The target is the winged helix-turn-helix domain-containing protein from Paraburkholderia.

Target sequence: MRATRTQLAGYDSMTGAKRCTQKQMILNLFYSPHMTLTRQEIADRTNLRLSSVCGRVRELIDGEALKVRGTQKCAATGVHNETLGLPAEVAA

Starting nanobody, numbered sequentially along its chain: QLQLVESGGGLVQAGGSLRLSCTASGFGFLMGWFRQGPGKEREFVASILVNVGHAYYADSVKGRFTISRDNAKNTLYLQMNSLKSEDTAVYYCAAPDPGGVIFIRDPDSYDYWGKGTRVTVSS

In silico complex, binder last:
């Protein structure tokens, strides 16, 4: 694949569309209003790099599509990781 | 080219109910309802993630309005209960471009719009 200049122009265009697709992939994971996932769990389920997940999650939080719901302690490291979920629905 | 057609608007007394429909030529991943009152900017009402069924609501309509969809019929609904005079507006069905940004509450994030259906709430 030949590339340097043509790919850079296509890379910018593909990067924008690819990031939008990645956000949709992430949102589709949350099939229940009570479901929460950490960024690592999102990466594992989408097969996206963790760095990409971190960027997309920040964008989704800023857009109010996701929110931080709590934290989860990693048993192996003791580190607390944010858990993400869809905003709670208001009951009638 | 996505086409959206709203229906179900009309005149209703305060405290009443009304159900809006939006027929789409195909659903995107996110569908929403916005409204524009006289002399006001278009404001967010509700939206739904089509695949998972999760709904987002403006604070002003929470508990009174319910968004839903029928994916087999490509139809989006807005059930409006306990209507108030402040709910008087033209109601629009909207969807973002598949490659667009996801700002749930921002009308500039939605690229496809219907022509609207008028709702008038009288006292």

Every structure here, like every gain, loss or lack of change, is computed rather than measured.

## Round 1: N51R, G99D

Binder N51 hydrogen-bonds to target N28, and binder G99 grazes target C20. What happens when N51R and G99D put charges at both positions?

Prediction: The variant ranks lower, so the starting design remains the reference. It cannot be placed reliably on the target, and the effects of the two replacements cannot be separated.

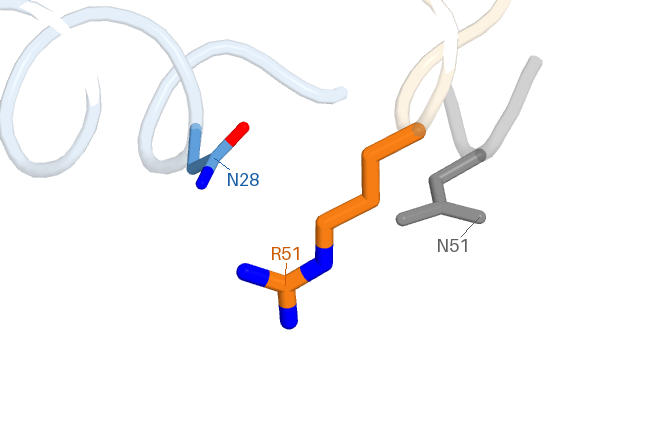
N51R near target N28, with the old side chain gray, the new one orange and the target blue. The close-ups each come from a single predicted structure, whose polar contacts are dashed; only those that persist from model to model count as bonds in the text.

## Round 2: V101G

Binder V101 only brushes target K23. What does removing its side chain with V101G do?

Prediction: Predicted affinity increases, and V101G enters the reference. Glycine keeps the same faint contact, so the contacts do not explain the gain.

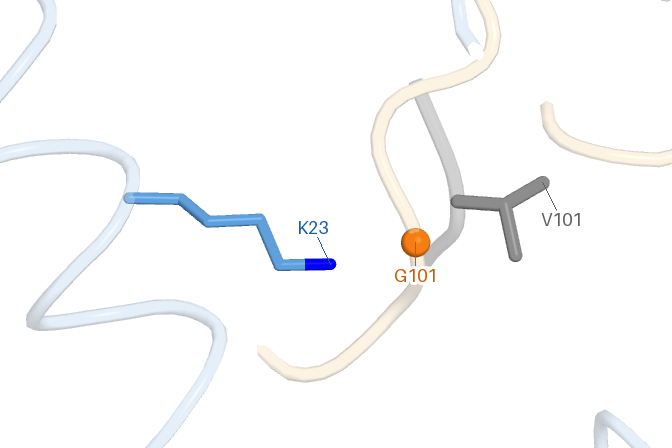
V101G beside target K23.

## Round 3: I104N

Binder I104 rests against target A65 and shares a backbone hydrogen bond with target G63. How does the polar replacement I104N fare?

Prediction: It is computed to be strongly unfavorable and is dropped. No dependable binding arrangement emerges. Asparagine is similar in size, but its amide probably suits the methyl group of target A65 poorly.

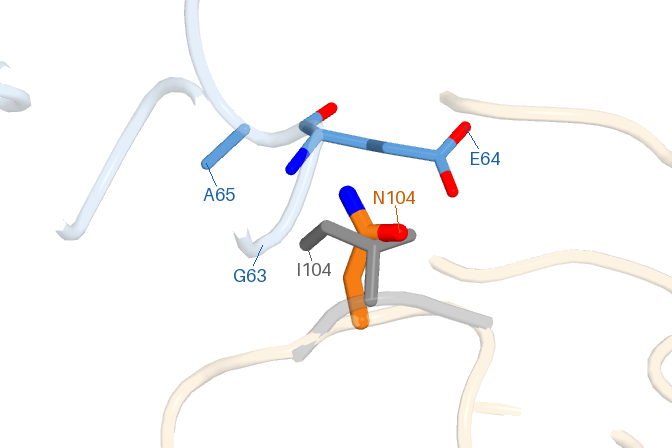
I104N laid onto the reference pose, with target G63, E64 and A65.

## Round 4: P98G, I104V

Binder P98 lightly touches target C20 and Q24, while binder I104 meets target G63 and A65. What follows from trimming both with P98G and I104V?

Prediction: The pair ranks far lower, and the reference stands. The binder shifts, with G98 skimming target G16, C20 and K23. V104 keeps the backbone bond and lies against target E64 and A65. Binder F29 gains target C20, but binder I102 loses target L60. Losing proline's rigidity may loosen the loop, though valine could also contribute.

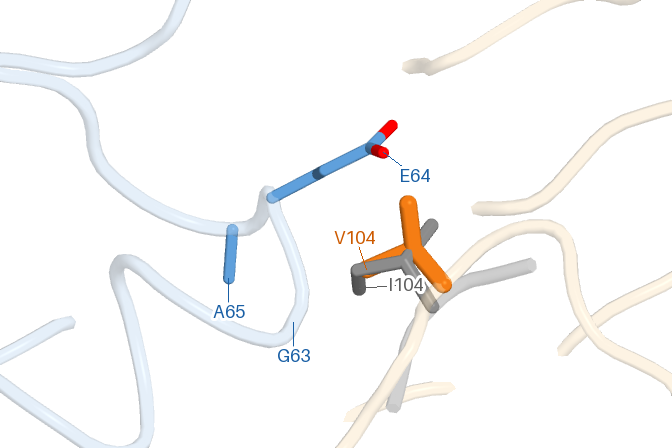
I104V with target G63, E64 and A65.

## Round 5: F29T, A55Y, F103R

Binder F29 leans on target Q24, A55 grazes target E89, and F103 covers target D62 and G63. How do F29T, A55Y and F103R fare together?

Prediction: They come out far behind in the prediction and are discarded. T29 adds a hydrogen bond to target Q24, Y55 still grazes E89, and R103 bonds to the target's D62 backbone while touching G63. The new bonds apparently fail to offset other costs, perhaps lost aromatic surface at position 29 or added bulk at 55.

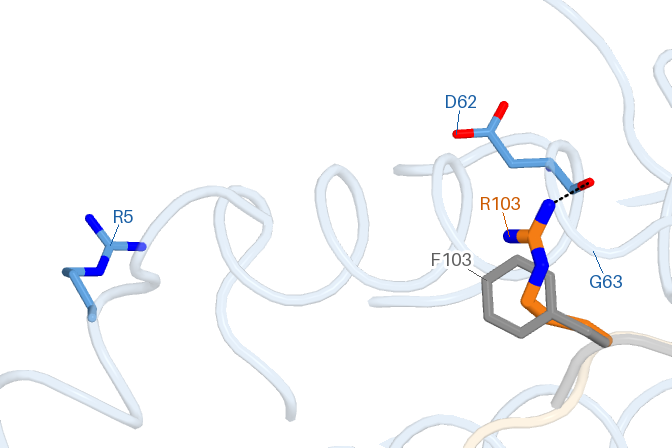
F103R with target R5, D62 and G63.

## Round 6: G100M, I102M, I104S

Binder G100 brushes target C20, I102 sits against target K23 and L60, and I104 meets target G63 and A65. What do G100M, I102M and I104S do to this loop?

Prediction: Predicted affinity decreases sharply, and none is kept. The complex is too uncertain to interpret. A polar residue at 104 is a plausible cause, as in round 3, but is not isolated here.

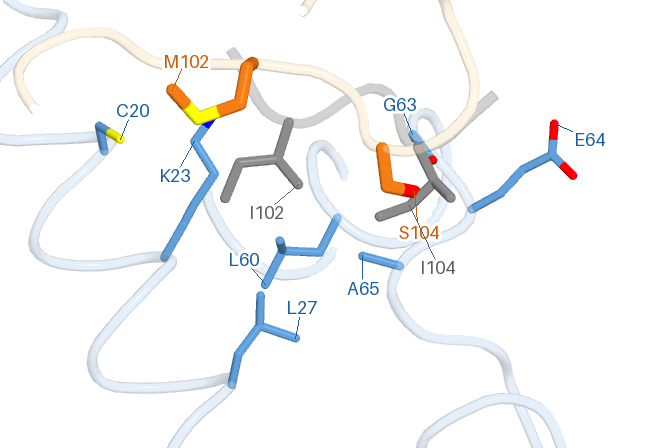
I102M and I104S laid onto the reference pose, near target K23, L60, G63 and A65.

## Round 7: Y56W, D106F

Binder Y56 hydrogen-bonds to the backbone of target A65 and lies against A65 and P87, while binder D106 has no lasting contact. What comes of Y56W with D106F?

Prediction: The variant ranks far lower and is set aside. Its placement is unresolved. Tryptophan lacks tyrosine's hydroxyl and may fit this site poorly, although D106F could also disturb its own loop.

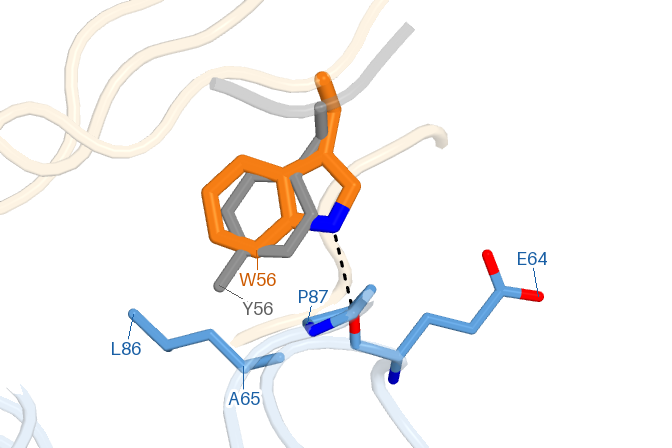
Y56W with target E64, A65, L86 and P87.

## Round 8: N51I, F103R

In the reference, binder N51 only grazes target N28, and binder F103 covers target D62 and G63. How does N51I with F103R compare?

Prediction: The pair comes out ahead in the prediction and joins V101G in the reference. I51 settles against target N28, while R103 retains contact with G63. Closer packing at 51 may help, but neither replacement can take sole credit. F103R now seems unlikely to explain round 5 alone.

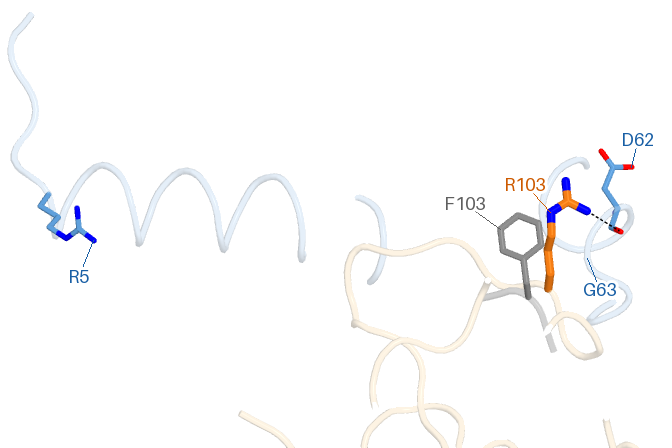
F103R beside target R5, D62 and G63.

## Round 9: Y56R, G99F

Binder Y56 engages target A65 and P87, whereas binder G99 now makes no consistent contact. What is the effect of Y56R and G99F?

Prediction: The combination is computed to be strongly unfavorable, leaving the reference unchanged. No trustworthy complex results. A second loss involving Y56 suggests that its ring and hydroxyl matter, though each test includes another replacement.

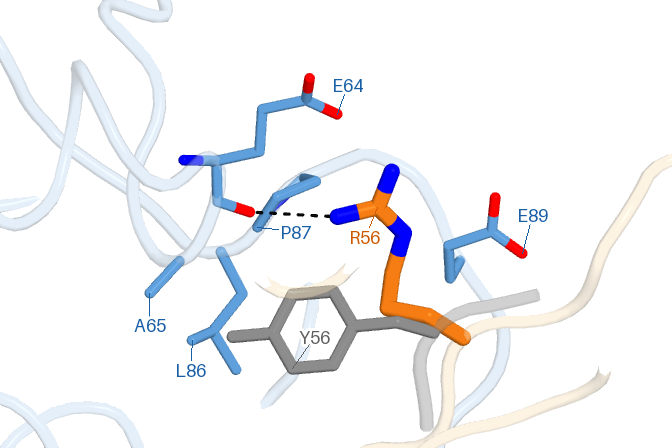
Y56R with target E64, A65, L86, P87 and E89.

## Round 10: L49H, G99D

Binder L49 presses against target L27, and binder G99 has no regular partner. How do L49H and G99D fare?

Prediction: Predicted affinity decreases greatly, and neither is retained. The binder's position becomes uncertain. Polar histidine may spoil a hydrophobic contact between leucines, but G99D could share the blame.

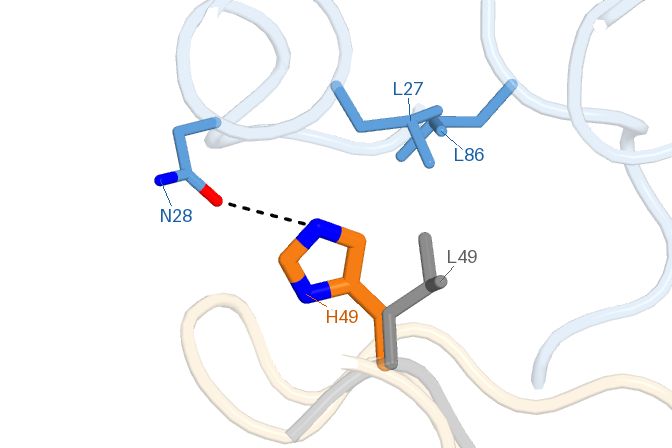
L49H with target L27, N28 and L86.

## Round 11: F29Q, G53D

Binder F29 rests on target Q24, while binder G53 lacks a stable contact. What happens with F29Q and G53D?

Prediction: The variant ranks lower and is not kept. Q29 still meets target Q24 and D53 finds no partner, but binder Y57 loses target E89. The cost may come from a small rearrangement caused by either replacement.

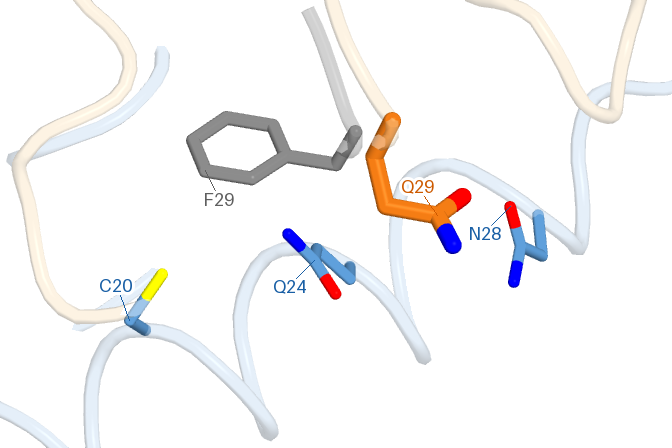
F29Q with target C20, Q24 and N28.

## Round 12: I102D, R103F

Binder I102 nestles among target K23, L27 and L60, and binder R103 touches target G63. What follows from I102D and the reversion R103F?

Prediction: The pair falls far behind in the prediction, so the reference holds. No reliable arrangement is found. Since earlier references carry F103, the likelier cause is the charge placed beside the target's leucines.

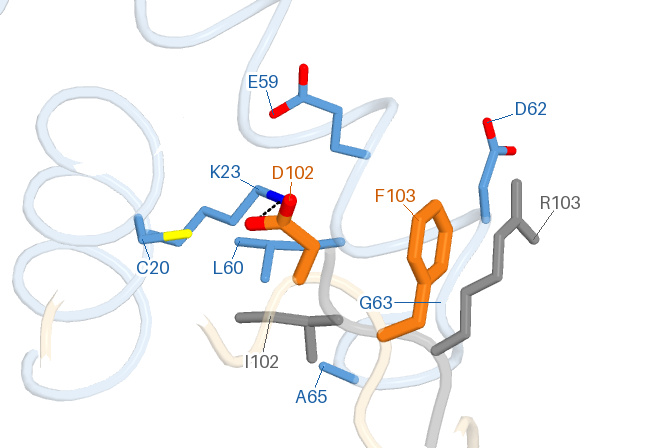
I102D and R103F near target K23, L60, D62 and G63.

## Round 13: L30F

Binder L30 makes no sustained contact with the target. Does L30F matter?

Prediction: It ranks far lower and is dropped. F30 makes no sustained contact either, yet binder V52 loses target Y31 and binder Y57 loses target E89. The larger ring probably disturbs the binder's own packing and moves the neighboring loop.

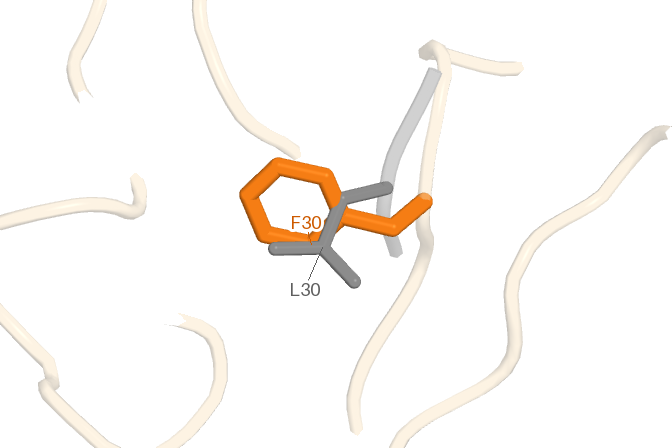
L30F, with no target residue close enough to draw.

## Round 14: I102Q

Binder I102 lies against target K23, L27 and L60. What does the polar but uncharged I102Q do?

Prediction: Predicted affinity decreases steeply, and isoleucine stays. Glutamine reaches target K23 and L60 but not L27, and binder Y57 loses target E89. This patch appears to prefer a nonpolar side chain, consistent with round 12.

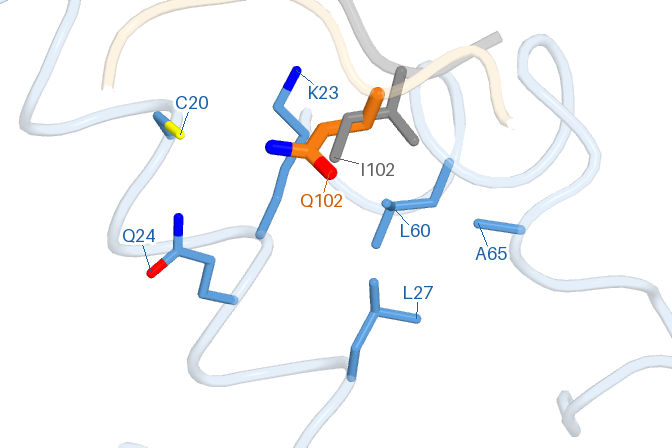
I102Q among target residues including K23, L27 and L60.

## Round 15: I51E, G99D, G101D

Binder I51 rests on target N28, G99 has no persistent contact, and G101 skims target K23. How do the acidic replacements I51E, G99D and G101D fare?

Prediction: The set is computed to be favorable, and all three enter the reference. The binder shifts, with E51 still against target N28, D99 grazing T21 and D101 grazing K23. Binder R105 gains packing against target E64. Added negative charge may suit the area around target K23, but no replacement is tested alone.

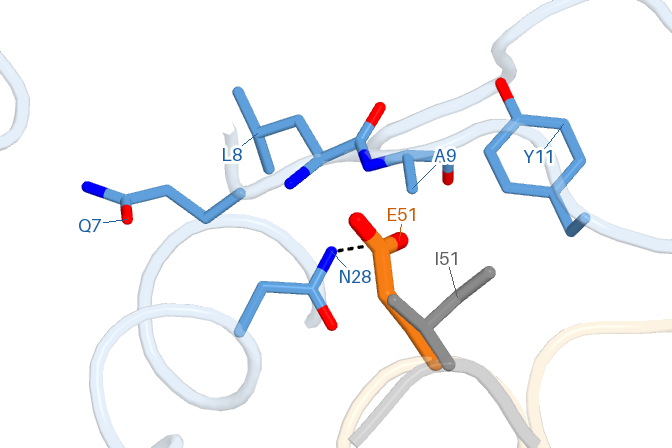
I51E with the old binder laid onto the new pose, showing target Q7, L8, A9, Y11 and N28.

## Round 16: G26A, F27L, R103E

Binder G26 and F27 have no lasting target contacts, while R103 sits on target G63. What do G26A, F27L and the charge reversal R103E produce?

Prediction: The variant ranks far lower and is discarded. It binds in a different modelled orientation, where E103 forms a salt bridge with target R69. Repulsion from target D62 and E64 may disfavor the former site, though the other replacements could contribute.

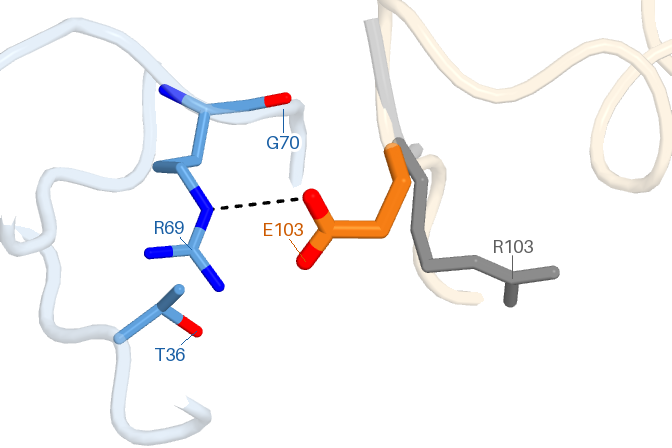
R103E with the old binder laid onto the new pose, showing target T36, R69 and G70.

## Round 17: I102V

Binder I102 contacts target K23, L27 and L60. What happens when I102V shortens it by one carbon?

Prediction: Predicted affinity is about the same, and the reference stays. Valine keeps target K23 and L60 but misses L27, and binder R105 loses its packing against target E64. Glutamine also misses L27, so its penalty probably owes more to polarity or shape.

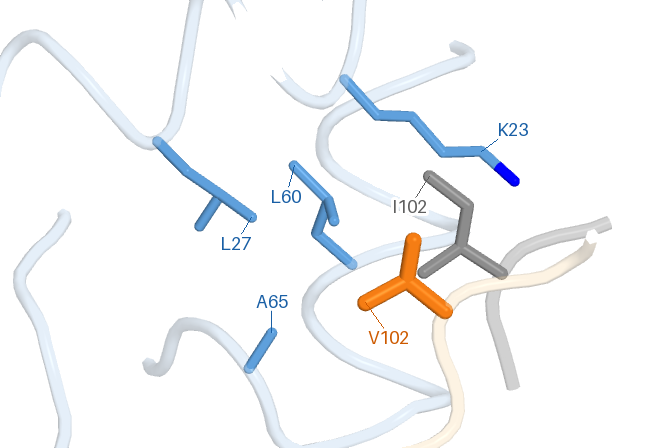
I102V with target K23, L27, L60 and A65.

## Round 18: F27R, D101R

Binder F27 has no regular target partner, and D101 brushes target K23. How does adding positive charge with F27R and D101R compare?

Prediction: The variant comes out roughly level and is not adopted. R27 finds no partner, and R101 still brushes target K23. Binder P98 loses its backbone bond to target Q24, while binder I102 and R105 lose packing against target L27 and E64, respectively. These losses leave the tie unexplained, but negative charge at 101 seems dispensable.

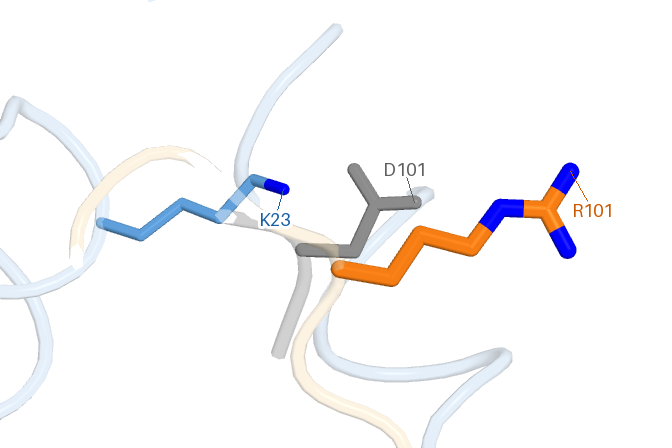
D101R beside target K23.

## Round 19: E51R, I102V

Binder E51 lies on target N28, and binder I102 meets target K23, L27 and L60. What results from E51R with I102V?

Prediction: The pair is computed to be about neutral, so the reference remains. R51 keeps contact with target N28, and the losses of round 17 recur. R51 and D99, unfavorable together in round 1, are tolerated here, suggesting that their effect depends on the surrounding sequence.

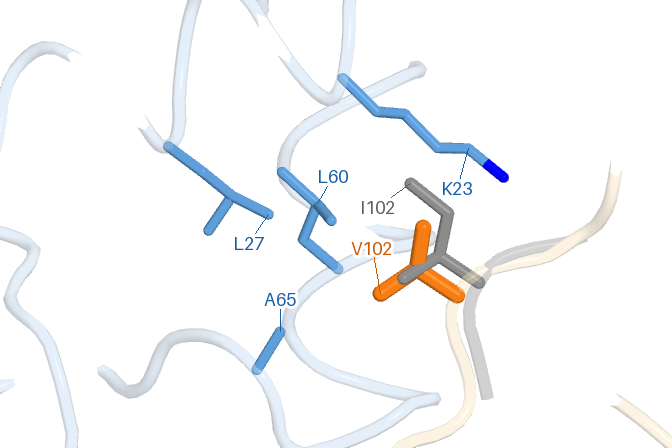
I102V near target K23, L27, L60 and A65.

## The resulting design

The best design is the reference from round 15, carrying N51E, G99D, V101D and F103R relative to the start. It ranks far higher than the starting nanobody, and its interface is predicted with moderate confidence.

Final sequence: QLQLVESGGGLVQAGGSLRLSCTASGFGFLMGWFRQGPGKEREFVASILVEVGHAYYADSVKGRFTISRDNAKNTLYLQMNSLKSEDTAVYYCAAPDPDGDIRIRDPDSYDYWGKGTRVTVSS

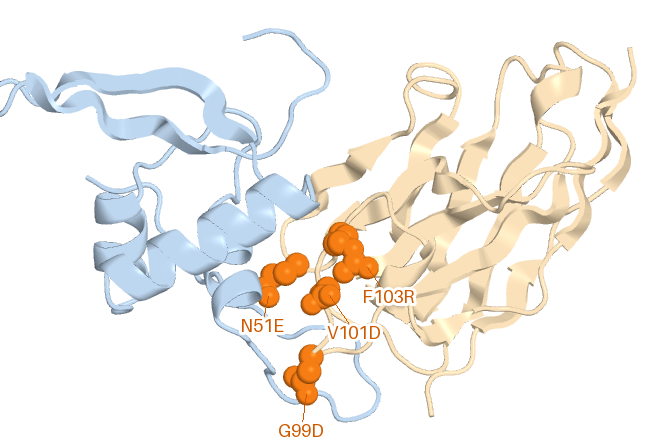
The final complex, with the target pale blue, the binder pale orange and side chains that differ from the start as orange spheres.

## What this target wants

The predictions most clearly favor nonpolar side chains at binder positions 102 and 104: isoleucine or valine at 102 against target K23 and L60, and isoleucine at 104 against target A65, with its backbone bonded to G63. Combined replacements also suggest keeping tyrosine at 56 for target A65 and P87, leucine at 49 for target L27 and L86, and phenylalanine at 29 for target Q24. Binder P98 bonds to Q24 through its backbone, and binder R103 rests on target G63.

Other modelled contacts are never tested by replacement: binder V52 with target N28 and Y31, H54 with target L86 and P87, Y57 with target E89, and the R105 salt bridge to target E64.

Binder positions 51 and 101 accept either charge in the variants of the final design. The predictions argue against polar residues at 102 or 104, phenylalanine at 30 and, less certainly, an acid at 103.